# Reading a nanobody interface through its side chains

The target was a YdhG-like domain-containing protein.

Target sequence: MEKEKGLETIDAYIAAFPANVQEKLEKLRAIIRQAEPDVKEKISYQMPTFTLYGKNLVHFAAFKKHIGFYPGASGIANFEEELSAFETSKGTVRFPLEEPIPLDLIGRIVRFRAEENRRKYG

Starting nanobody, numbered sequentially along the chain: QVQLQESGGGLVQAGGSLRLSCAASGYTFSIDQMGWYRQAPGKEREFVAAISSDGITQYADSVKGRFTISRDNAKNTVYLQMNSLKPEDTAVYYCAATTLDGGLDIYWGQGTQVTVSS

The predicted pose of the binder on its target:
């Protein structure tokens, strides 16, 4: 069950959305890669996934009115005050499509998660 | 903990239609995406269609225009309307539920056989 055939790249995932959503997804993708240049991209169960040292780092997915960003529980907990303007759950945060994506904050969260992966697996 | 129950499979002639259903139960967390995968004998399981919790759909190129996925959130049920069926659509169709809020995970149904005769 680890092997599947479907959407194979984040390019293909993004291409399925309207242009305004594509623009925001590409900015999100770019800041993740800028925050940690050594990430590897993949699609896991039709969702964009970024790995570092062979382990999951962050994910994202598009919805009708928001983009879901999934840095995991530590990424949410350690940025709780800065994320207070957004809807969060244990391991996820929602960024409304009608508002600018907080790229600097996302970059800092990704760098935090990258350091965690480096300590654990690097 | 997620339980997925598929129904609606069967035998149909080429050009015909079938409607698959999958109901999700036994969970206490949000399901971010539901979908269908299929596996023919001797082949890899392949993506067919998916729908997000708020209705965003994705389709494999091989079924686009012929298959339609839909979701009834009140019943936590996903449907796959399969039209213009071809013999190459013959496979076991698996319902899948994807969750992200504890890390990426996926849950599978037992599968339902779809056989398209020429």
């Amino acid at each position: 069950m680890e092997k599947e055939k479907g959407l194979e790249t984040i390019d293909a995932y993004i291409a399925a959305f309207p242009a305004n959503v594509q623009e925001k997804l590409e900015k999100l993708r770019a800041i993740i890669r800028q925050a940690e240049p050594d990430v590897k991209e993949k699609i896991s169960y039709q969702m964009p996934t970024f790995t570092l040292y062979g382990k999951n780092l962050v994910h994202f997915a598009a919805f009708k009115k928001h983009i879901g960003f999934y840095p995991g529980a530590s990424g949410i907990a350690n940025f709780e005050e800065e994320l207070s303007a957004f809807e969060t759950s244990k391991g996820t945060v929602r960024f409304p499509l009608e508002e600018p994506i907080p790229l600097d904050l996302i970059g800092r969260i990704v760098r935090f998660r990258a350091e965690e992966n480096r300590r654990k697996y690097g | 903990q997620v339980q997925l129950q598929e129904s609606g499979g069967g035998l149909v002639q080429a050009g015909g239609s079938l409607r698959l259903s999958c109901a999700a139960s036994g969970y206490t967390f949000s399901i971010d995406q539901m979908g269908w995968y299929r596996q023919a004998p001797g082949k890899e399981r392949e993506f067919v269609a998916a729908i997000s919790s708020d209705g965003i759909t994705q389709y494999a190129d091989s079924v686009k225009g012929r298959f339609t996925i839909s979701r009834d959130n009140a019943k936590n049920t996903v449907y796959l309307q399969m039209n213009s069926l071809k013999p190459e659509d013959t496979a076991v169709y698996y319902c899948a539920a994807t969750t992200l809020d504890g890390g990426l995970d996926i849950y599978w149904g037992q599968g339902t056989q779809v056989t398209v005769s020429s």

All structures and binding outcomes here were computed, and none was measured.

## The CDR3 margin

The first candidate carried D105K, at a CDR3 aspartate that had no stable contact with the target. The swap tightened the predicted grip, and this candidate became the parent, the best design so far and the basis for comparison. Lys105 found no steady partner either, although the binder's Gln33 gained a hydrogen bond to the backbone of target Tyr45. Reversing the charge may have helped indirectly.

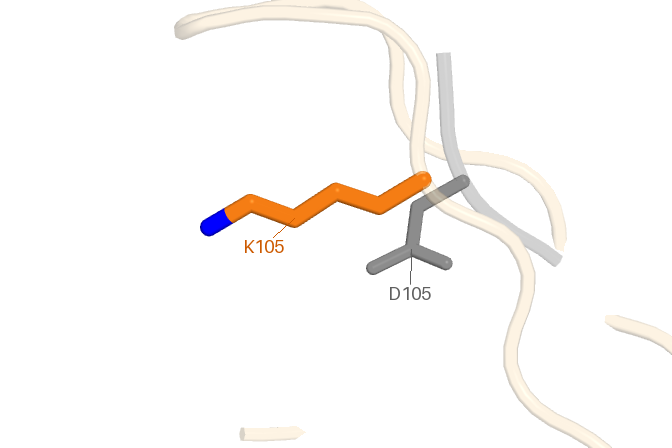
D105K, with the old side chain gray and the new one orange; target residues, blue in close-ups, were too distant to draw here. Each close-up shows one of several predicted models, with close polar atoms joined by dashes; the text follows the consensus of the predictions, so the two can differ.

## CDR2 and the target's Phe63–Lys64 loop

Over in CDR2, D54N changed an aspartate that lay against target Phe63 and Lys64 and was hydrogen-bonded to Lys64 through backbone atoms. This swap was expected to weaken the complex greatly, and the parent stayed. No reliable pose emerged. Since asparagine is nearly the same size, the negative charge beside the lysine probably mattered.

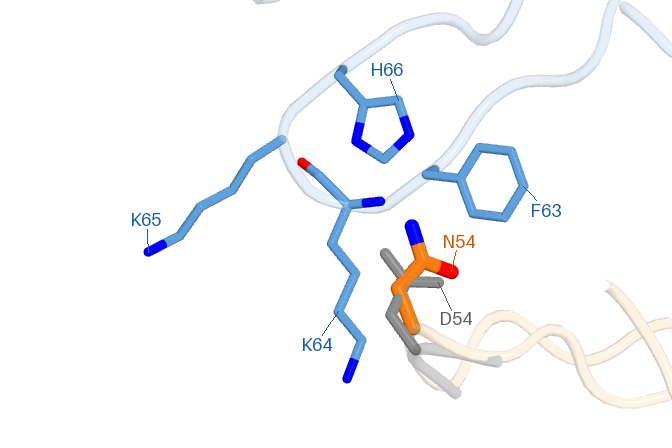
D54N laid onto the parent's pose, with target Phe63, Lys64, Lys65 and His66.

The binder's Ser52 also rested on target Phe63, and S52V gave it a branched, nonpolar side chain. Computed against the parent, the outcome was negative for binding. Valine still touched Phe63, so the contacts did not explain the loss; perhaps the site suited something smaller or more polar.

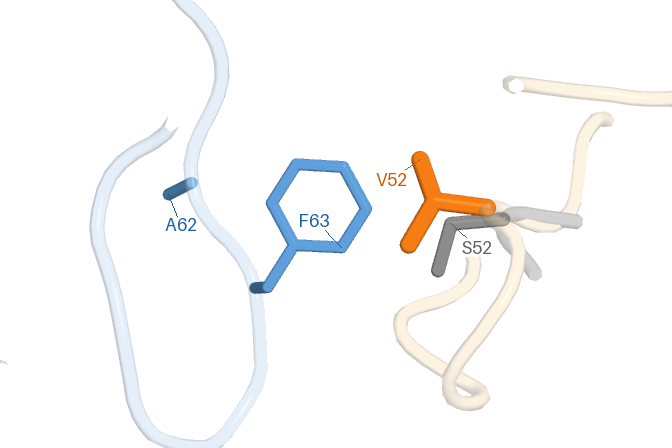
S52V beside target Ala62 and Phe63.

Next the binder was altered by G55R, at a CDR2 glycine that only grazed target Lys64. Its modelled grip loosened. Arginine made no more of that contact than glycine had. A positive charge near lysine may have been unwelcome, or the loop may have needed glycine's backbone freedom.

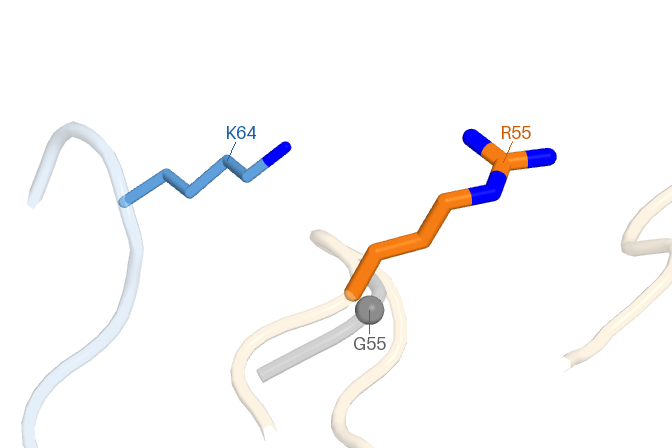
G55R near target Lys64.

G55L put an uncharged side chain on the same glycine, at the fringe of target Lys64. The complex was predicted to be much weaker, so Gly55 stayed. Leucine hardly met Lys64, while the binder lost the Gln33 bond to target Tyr45 and the Ile56 contact with target Phe17. A need for glycine's flexibility would account for both swaps better than charge alone.

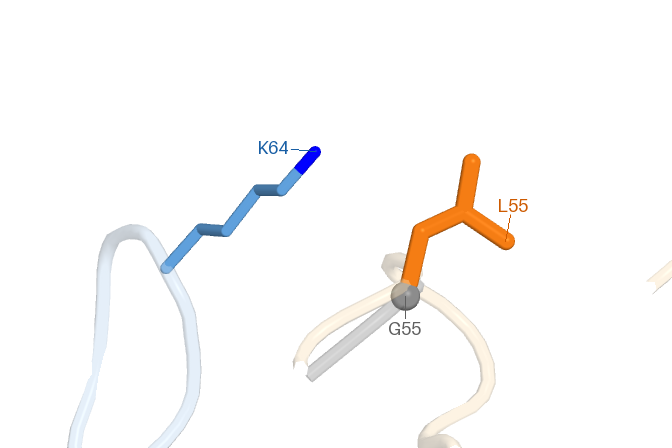
G55L near target Lys64.

## CDR3 against the target's Tyr45 and His59

In CDR3, Leu104 nestled against target Ser44, Tyr45 and His59, and L104S made it small and polar. The computed comparison with the parent went against binding. Serine kept Tyr45 and hydrogen-bonded to His59, but the pose moved, rearranging contacts around target Gln46 and breaking a backbone bond to target Lys5. The new hydrogen bond apparently could not repay the lost nonpolar bulk.

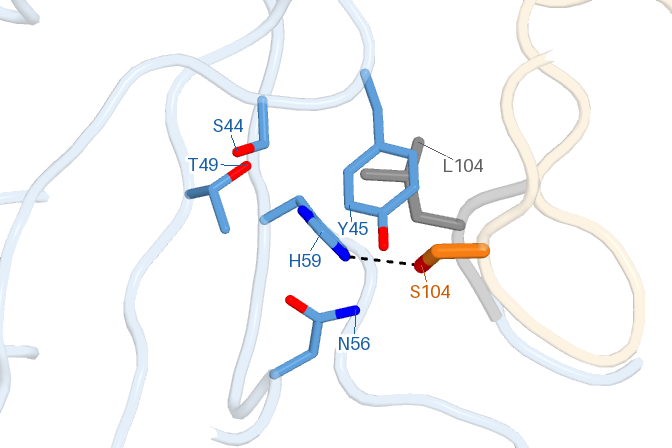
L104S among target Ser44, Tyr45, Thr49, Asn56 and His59.

L104I changed only the branching of that leucine, which had touched target Ser44, Tyr45 and His59. The predicted hold grew firmer, and this candidate became the parent. Ile104 gave up Ser44, kept Tyr45 and His59, and reached target Met47 and Tyr70. The binder also settled differently, with its framework Tyr37 now touching and hydrogen-bonding to target Glu8. Isoleucine's shape probably fitted this largely aromatic and nonpolar patch better.

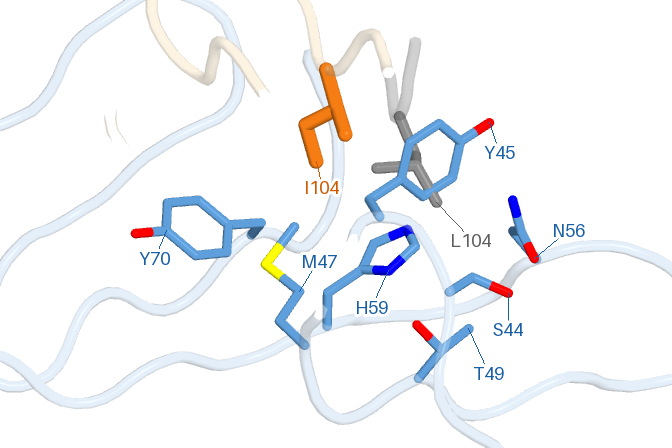
L104I with target residues including Tyr45, Met47, His59 and Tyr70.

## The flanks: the target's Tyr13 helix and Tyr45 loop

Back in CDR2, Q58F replaced a glutamine that leaned on Tyr13 and Ala16 in a target helix. A far weaker complex was expected, and the swap was dropped. Phenylalanine kept those neighbours and added target Leu7 and Phe17, but the pose shifted and binder Tyr37 parted from target Glu8. The ring seemed to gain local packing at the expense of the wider fit.

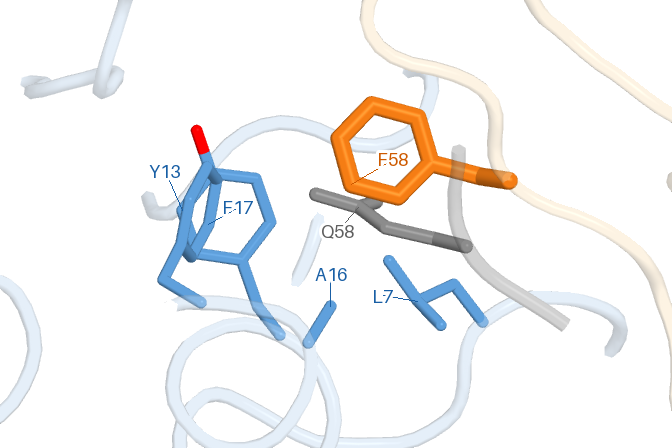
Q58F among target Leu7, Tyr13, Ala16 and Phe17.

K105V exchanged the CDR3 lysine, which in this parent just brushed target Tyr45. The computed result was strongly negative for binding. Valine had no lasting target contact, and the binder's framework moved away from target Glu8 toward Glu4, Lys5 and Gly6. Lysine had now outdone both aspartate and valine, suggesting an indirect benefit from positive charge.

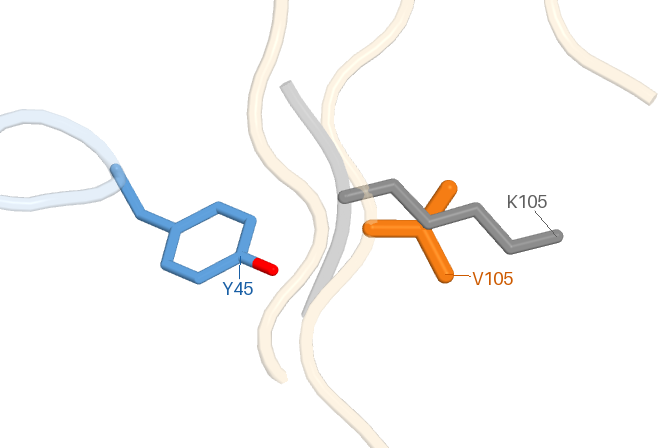
K105V near target Tyr45.

With Q58K, the binder acquired a charge where its glutamine had met target Tyr13 and Ala16. Its predicted grip slackened sharply. The candidate could not be placed on the target with confidence, leaving no contacts to interpret. One plausible cost was holding a charged group against a mostly nonpolar helix face.

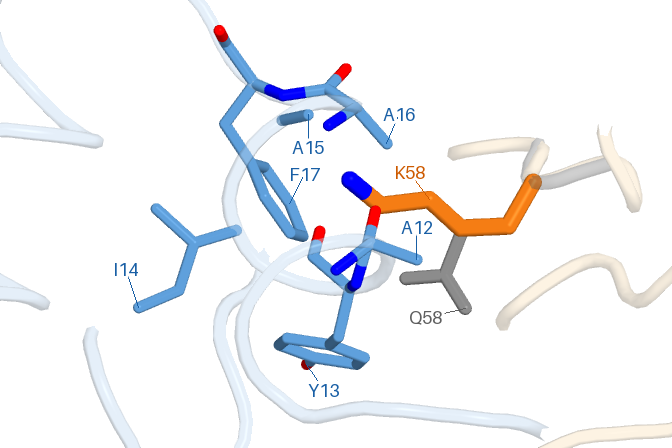
Q58K laid onto the parent's pose, beside target Ala12 through Phe17.

Q58N kept the amide of that glutamine, next to target Tyr13 and Ala16, but shortened it by one carbon. This was expected to weaken the complex severely. Asparagine only skimmed target Ala12 and Tyr13, and binder Leu100 lost target Met47. Taken together, the swaps at 58 suggested that glutamine offered enough reach without a ring's bulk or a charge.

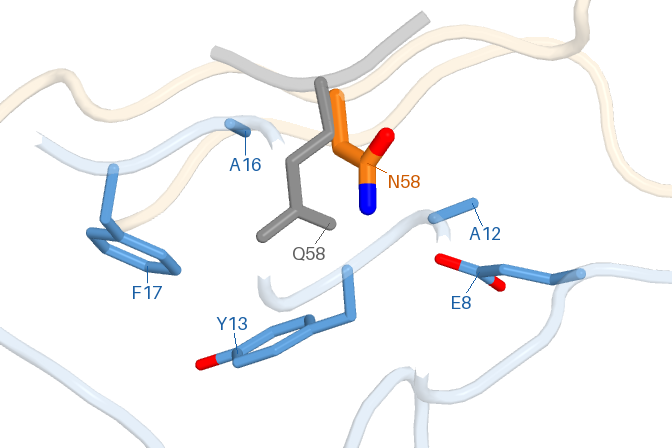
Q58N with target Glu8, Ala12, Tyr13, Ala16 and Phe17.

In CDR3, I106V trimmed a carbon from an isoleucine lying on target Tyr45. Against the parent, computed binding fell a long way. Valine still met Tyr45, but the pose changed, binder Thr98 stopped packing against that tyrosine, and binder Tyr37 let go of target Glu8. Isoleucine's exact shape may have helped seat the whole loop.

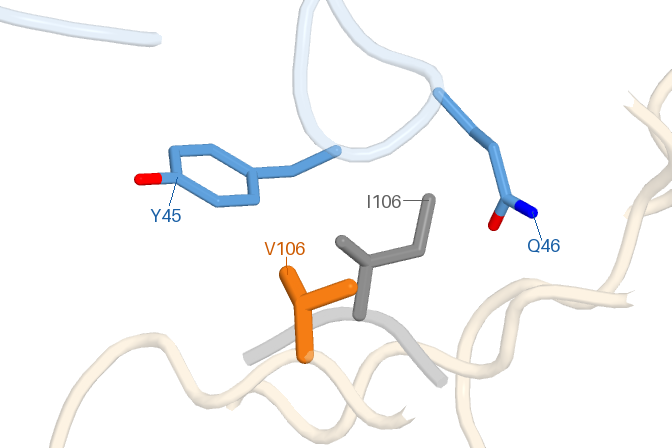
I106V beside target Tyr45 and Gln46.

## CDR1 and CDR3 around the target's Phe63, Met47 and Tyr45

In CDR1, D32E lengthened an aspartate that scarcely reached target Phe63. The modelled grip was loosened, and the parent stood. Glutamate made only glancing contact with target Phe63 and Arg94. The binder gained packing elsewhere, including Ser52 on target Phe63, but its Tyr37 and Phe47 both lost target Glu8. The extra reach apparently bought no firm salt bridge to offset that.

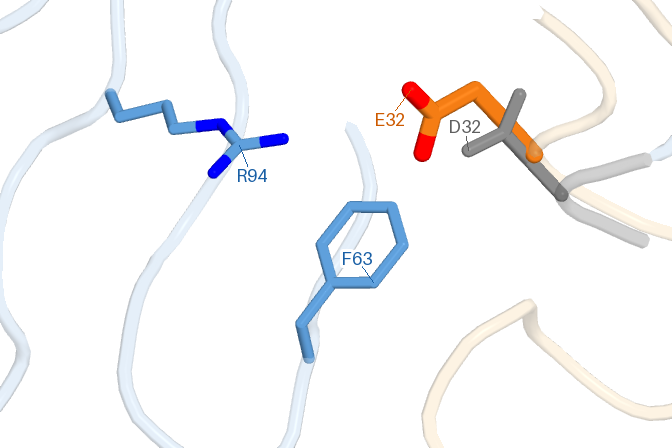
D32E near target Phe63 and Arg94.

L100I moved the branch point of a CDR3 leucine that touched target Met47, Phe63 and Tyr70. The swap was expected to strengthen the complex, and it was carried forward in a new parent. Ile100 kept Met47 and Tyr70 but no longer touched Phe63. The contacts alone did not explain the gain, though branching nearer the backbone may have steadied the loop.

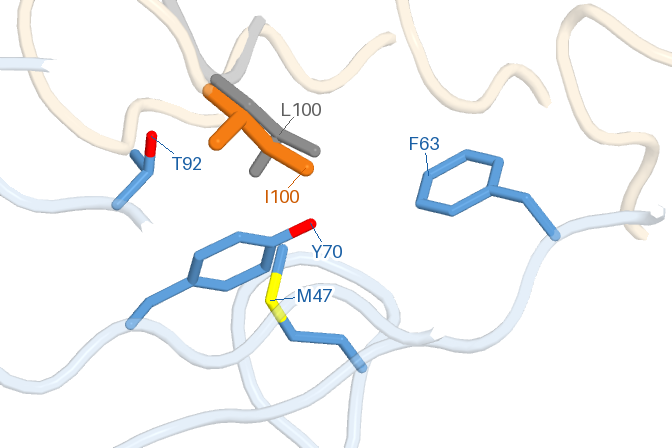
L100I among target Met47, Phe63, Tyr70 and Thr92.

K105F put an aromatic ring in place of the binder lysine at the edge of target Tyr45. Computed against the new parent, the outcome was heavily unfavorable for binding. The ring made only passing contact with Tyr45; binder Phe47 gained target Leu7, while binder Tyr37 lost target Glu8. As with valine, a nonpolar side chain seemed a poor substitute for positive charge here.

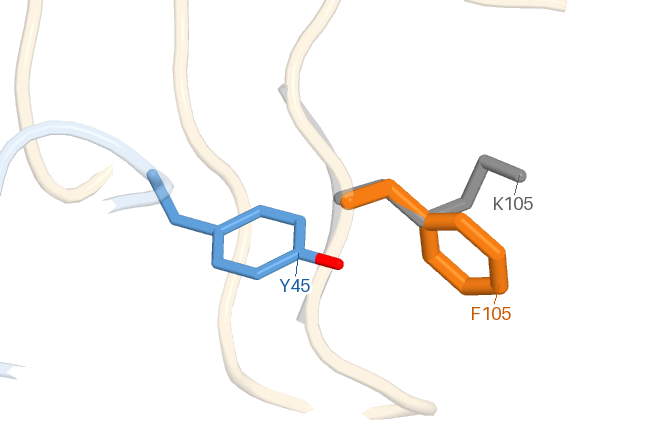
K105F near target Tyr45.

The binder was then altered by T98K in CDR3. Its threonine had rested on target Tyr45 and hydrogen-bonded to that residue's backbone, with further hydrogen bonding to target Gln46. The predicted grip became far looser, and no trustworthy pose was found. A long, charged lysine probably could not reproduce the close bonding geometry of threonine's hydroxyl.

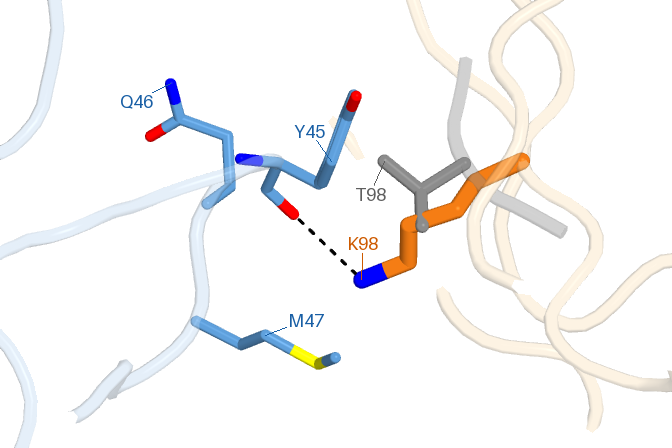
T98K laid onto the parent's pose, with target Tyr45, Gln46 and Met47.

I100F enlarged the CDR3 isoleucine that sat against target Met47 and Tyr70. The complex was expected to weaken markedly, so isoleucine remained. Phenylalanine kept those partners and added target Ala61 and Phe63, yet binder Tyr37 lost target Glu8 and binder Ile106 lost target Gln46. Both leucine and phenylalanine had reached Phe63 and fared worse than isoleucine, suggesting that a compact fit mattered more than reach.

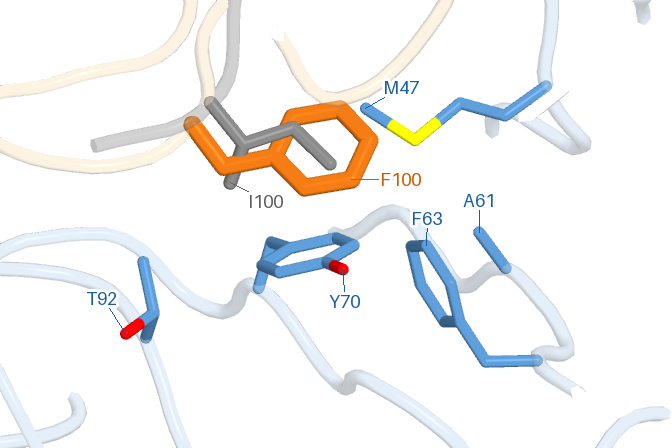
I100F among target Met47, Ala61, Phe63, Tyr70 and Thr92.

I106F brought a ring to the CDR3 position where isoleucine touched target Tyr45 and Gln46. Computed binding came out far below the parent's. Phenylalanine held the same neighbours and contacts appeared elsewhere, including a bond from binder Gln58 to the backbone of target Tyr13, but binder Tyr37 again left target Glu8. With smaller and larger side chains both disfavored, this site appeared to have a narrow tolerance for size.

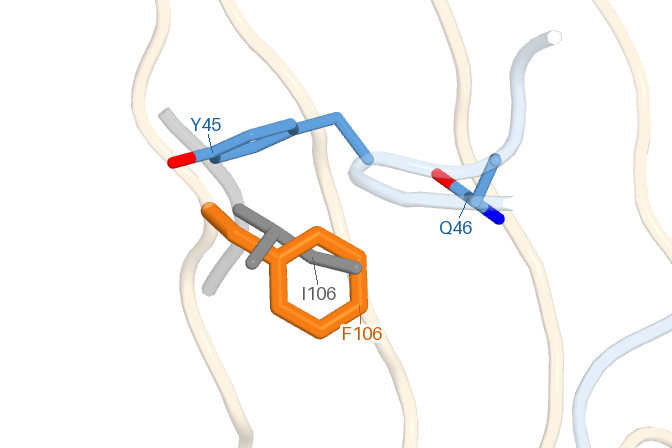
I106F beside target Tyr45 and Gln46.

## The whole interface

The best design overall was the L100I candidate, which also carried D105K and L104I. It was predicted to bind far better than the starting nanobody, and its interface was modelled with confidence.

Final sequence: QVQLQESGGGLVQAGGSLRLSCAASGYTFSIDQMGWYRQAPGKEREFVAAISSDGITQYADSVKGRFTISRDNAKNTVYLQMNSLKPEDTAVYYCAATTIDGGIKIYWGQGTQVTVSS

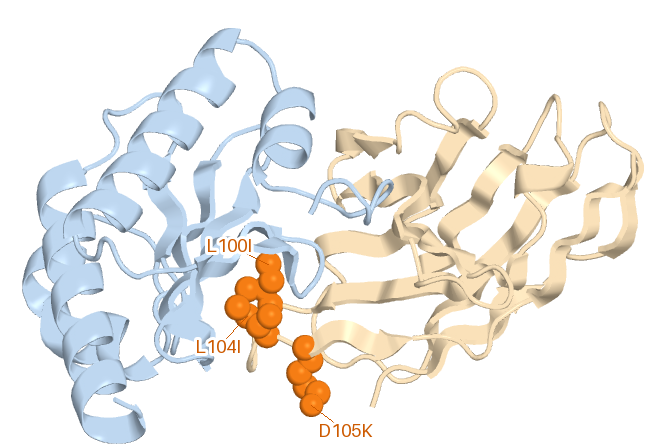
The final complex, with the target pale blue, the binder pale orange and the side chains that differ from the start as orange spheres.

So what did this target want from a binder? In CDR3, the predictions favored isoleucine at 100, 104 and 106, together covering target Tyr45, Gln46, Met47, His59 and Tyr70. They also favored a short, hydrogen-bonding threonine at 98 and, despite its minimal contact, lysine at 105.

In CDR2, they favored a small serine at 52, an acidic aspartate at 54 and glycine at 55 around target Phe63 and Lys64, with a neutral glutamine at 58 reaching the helix. Binder Ile56 also packed there but was never varied. In CDR1, aspartate was preferred to glutamate at 32.

The predictions argued against phenylalanine at binder positions 58, 100 and 106, lysine at 58 or 98, nonpolar residues at 105, and smaller side chains at 58, 104 or 106. Many disfavored swaps also broke the link from binder Tyr37 to target Glu8, although no candidate isolated its contribution. Overall, the predictions favored side chains that fitted their patch and kept the rest of the binder seated over those that simply touched more of the target.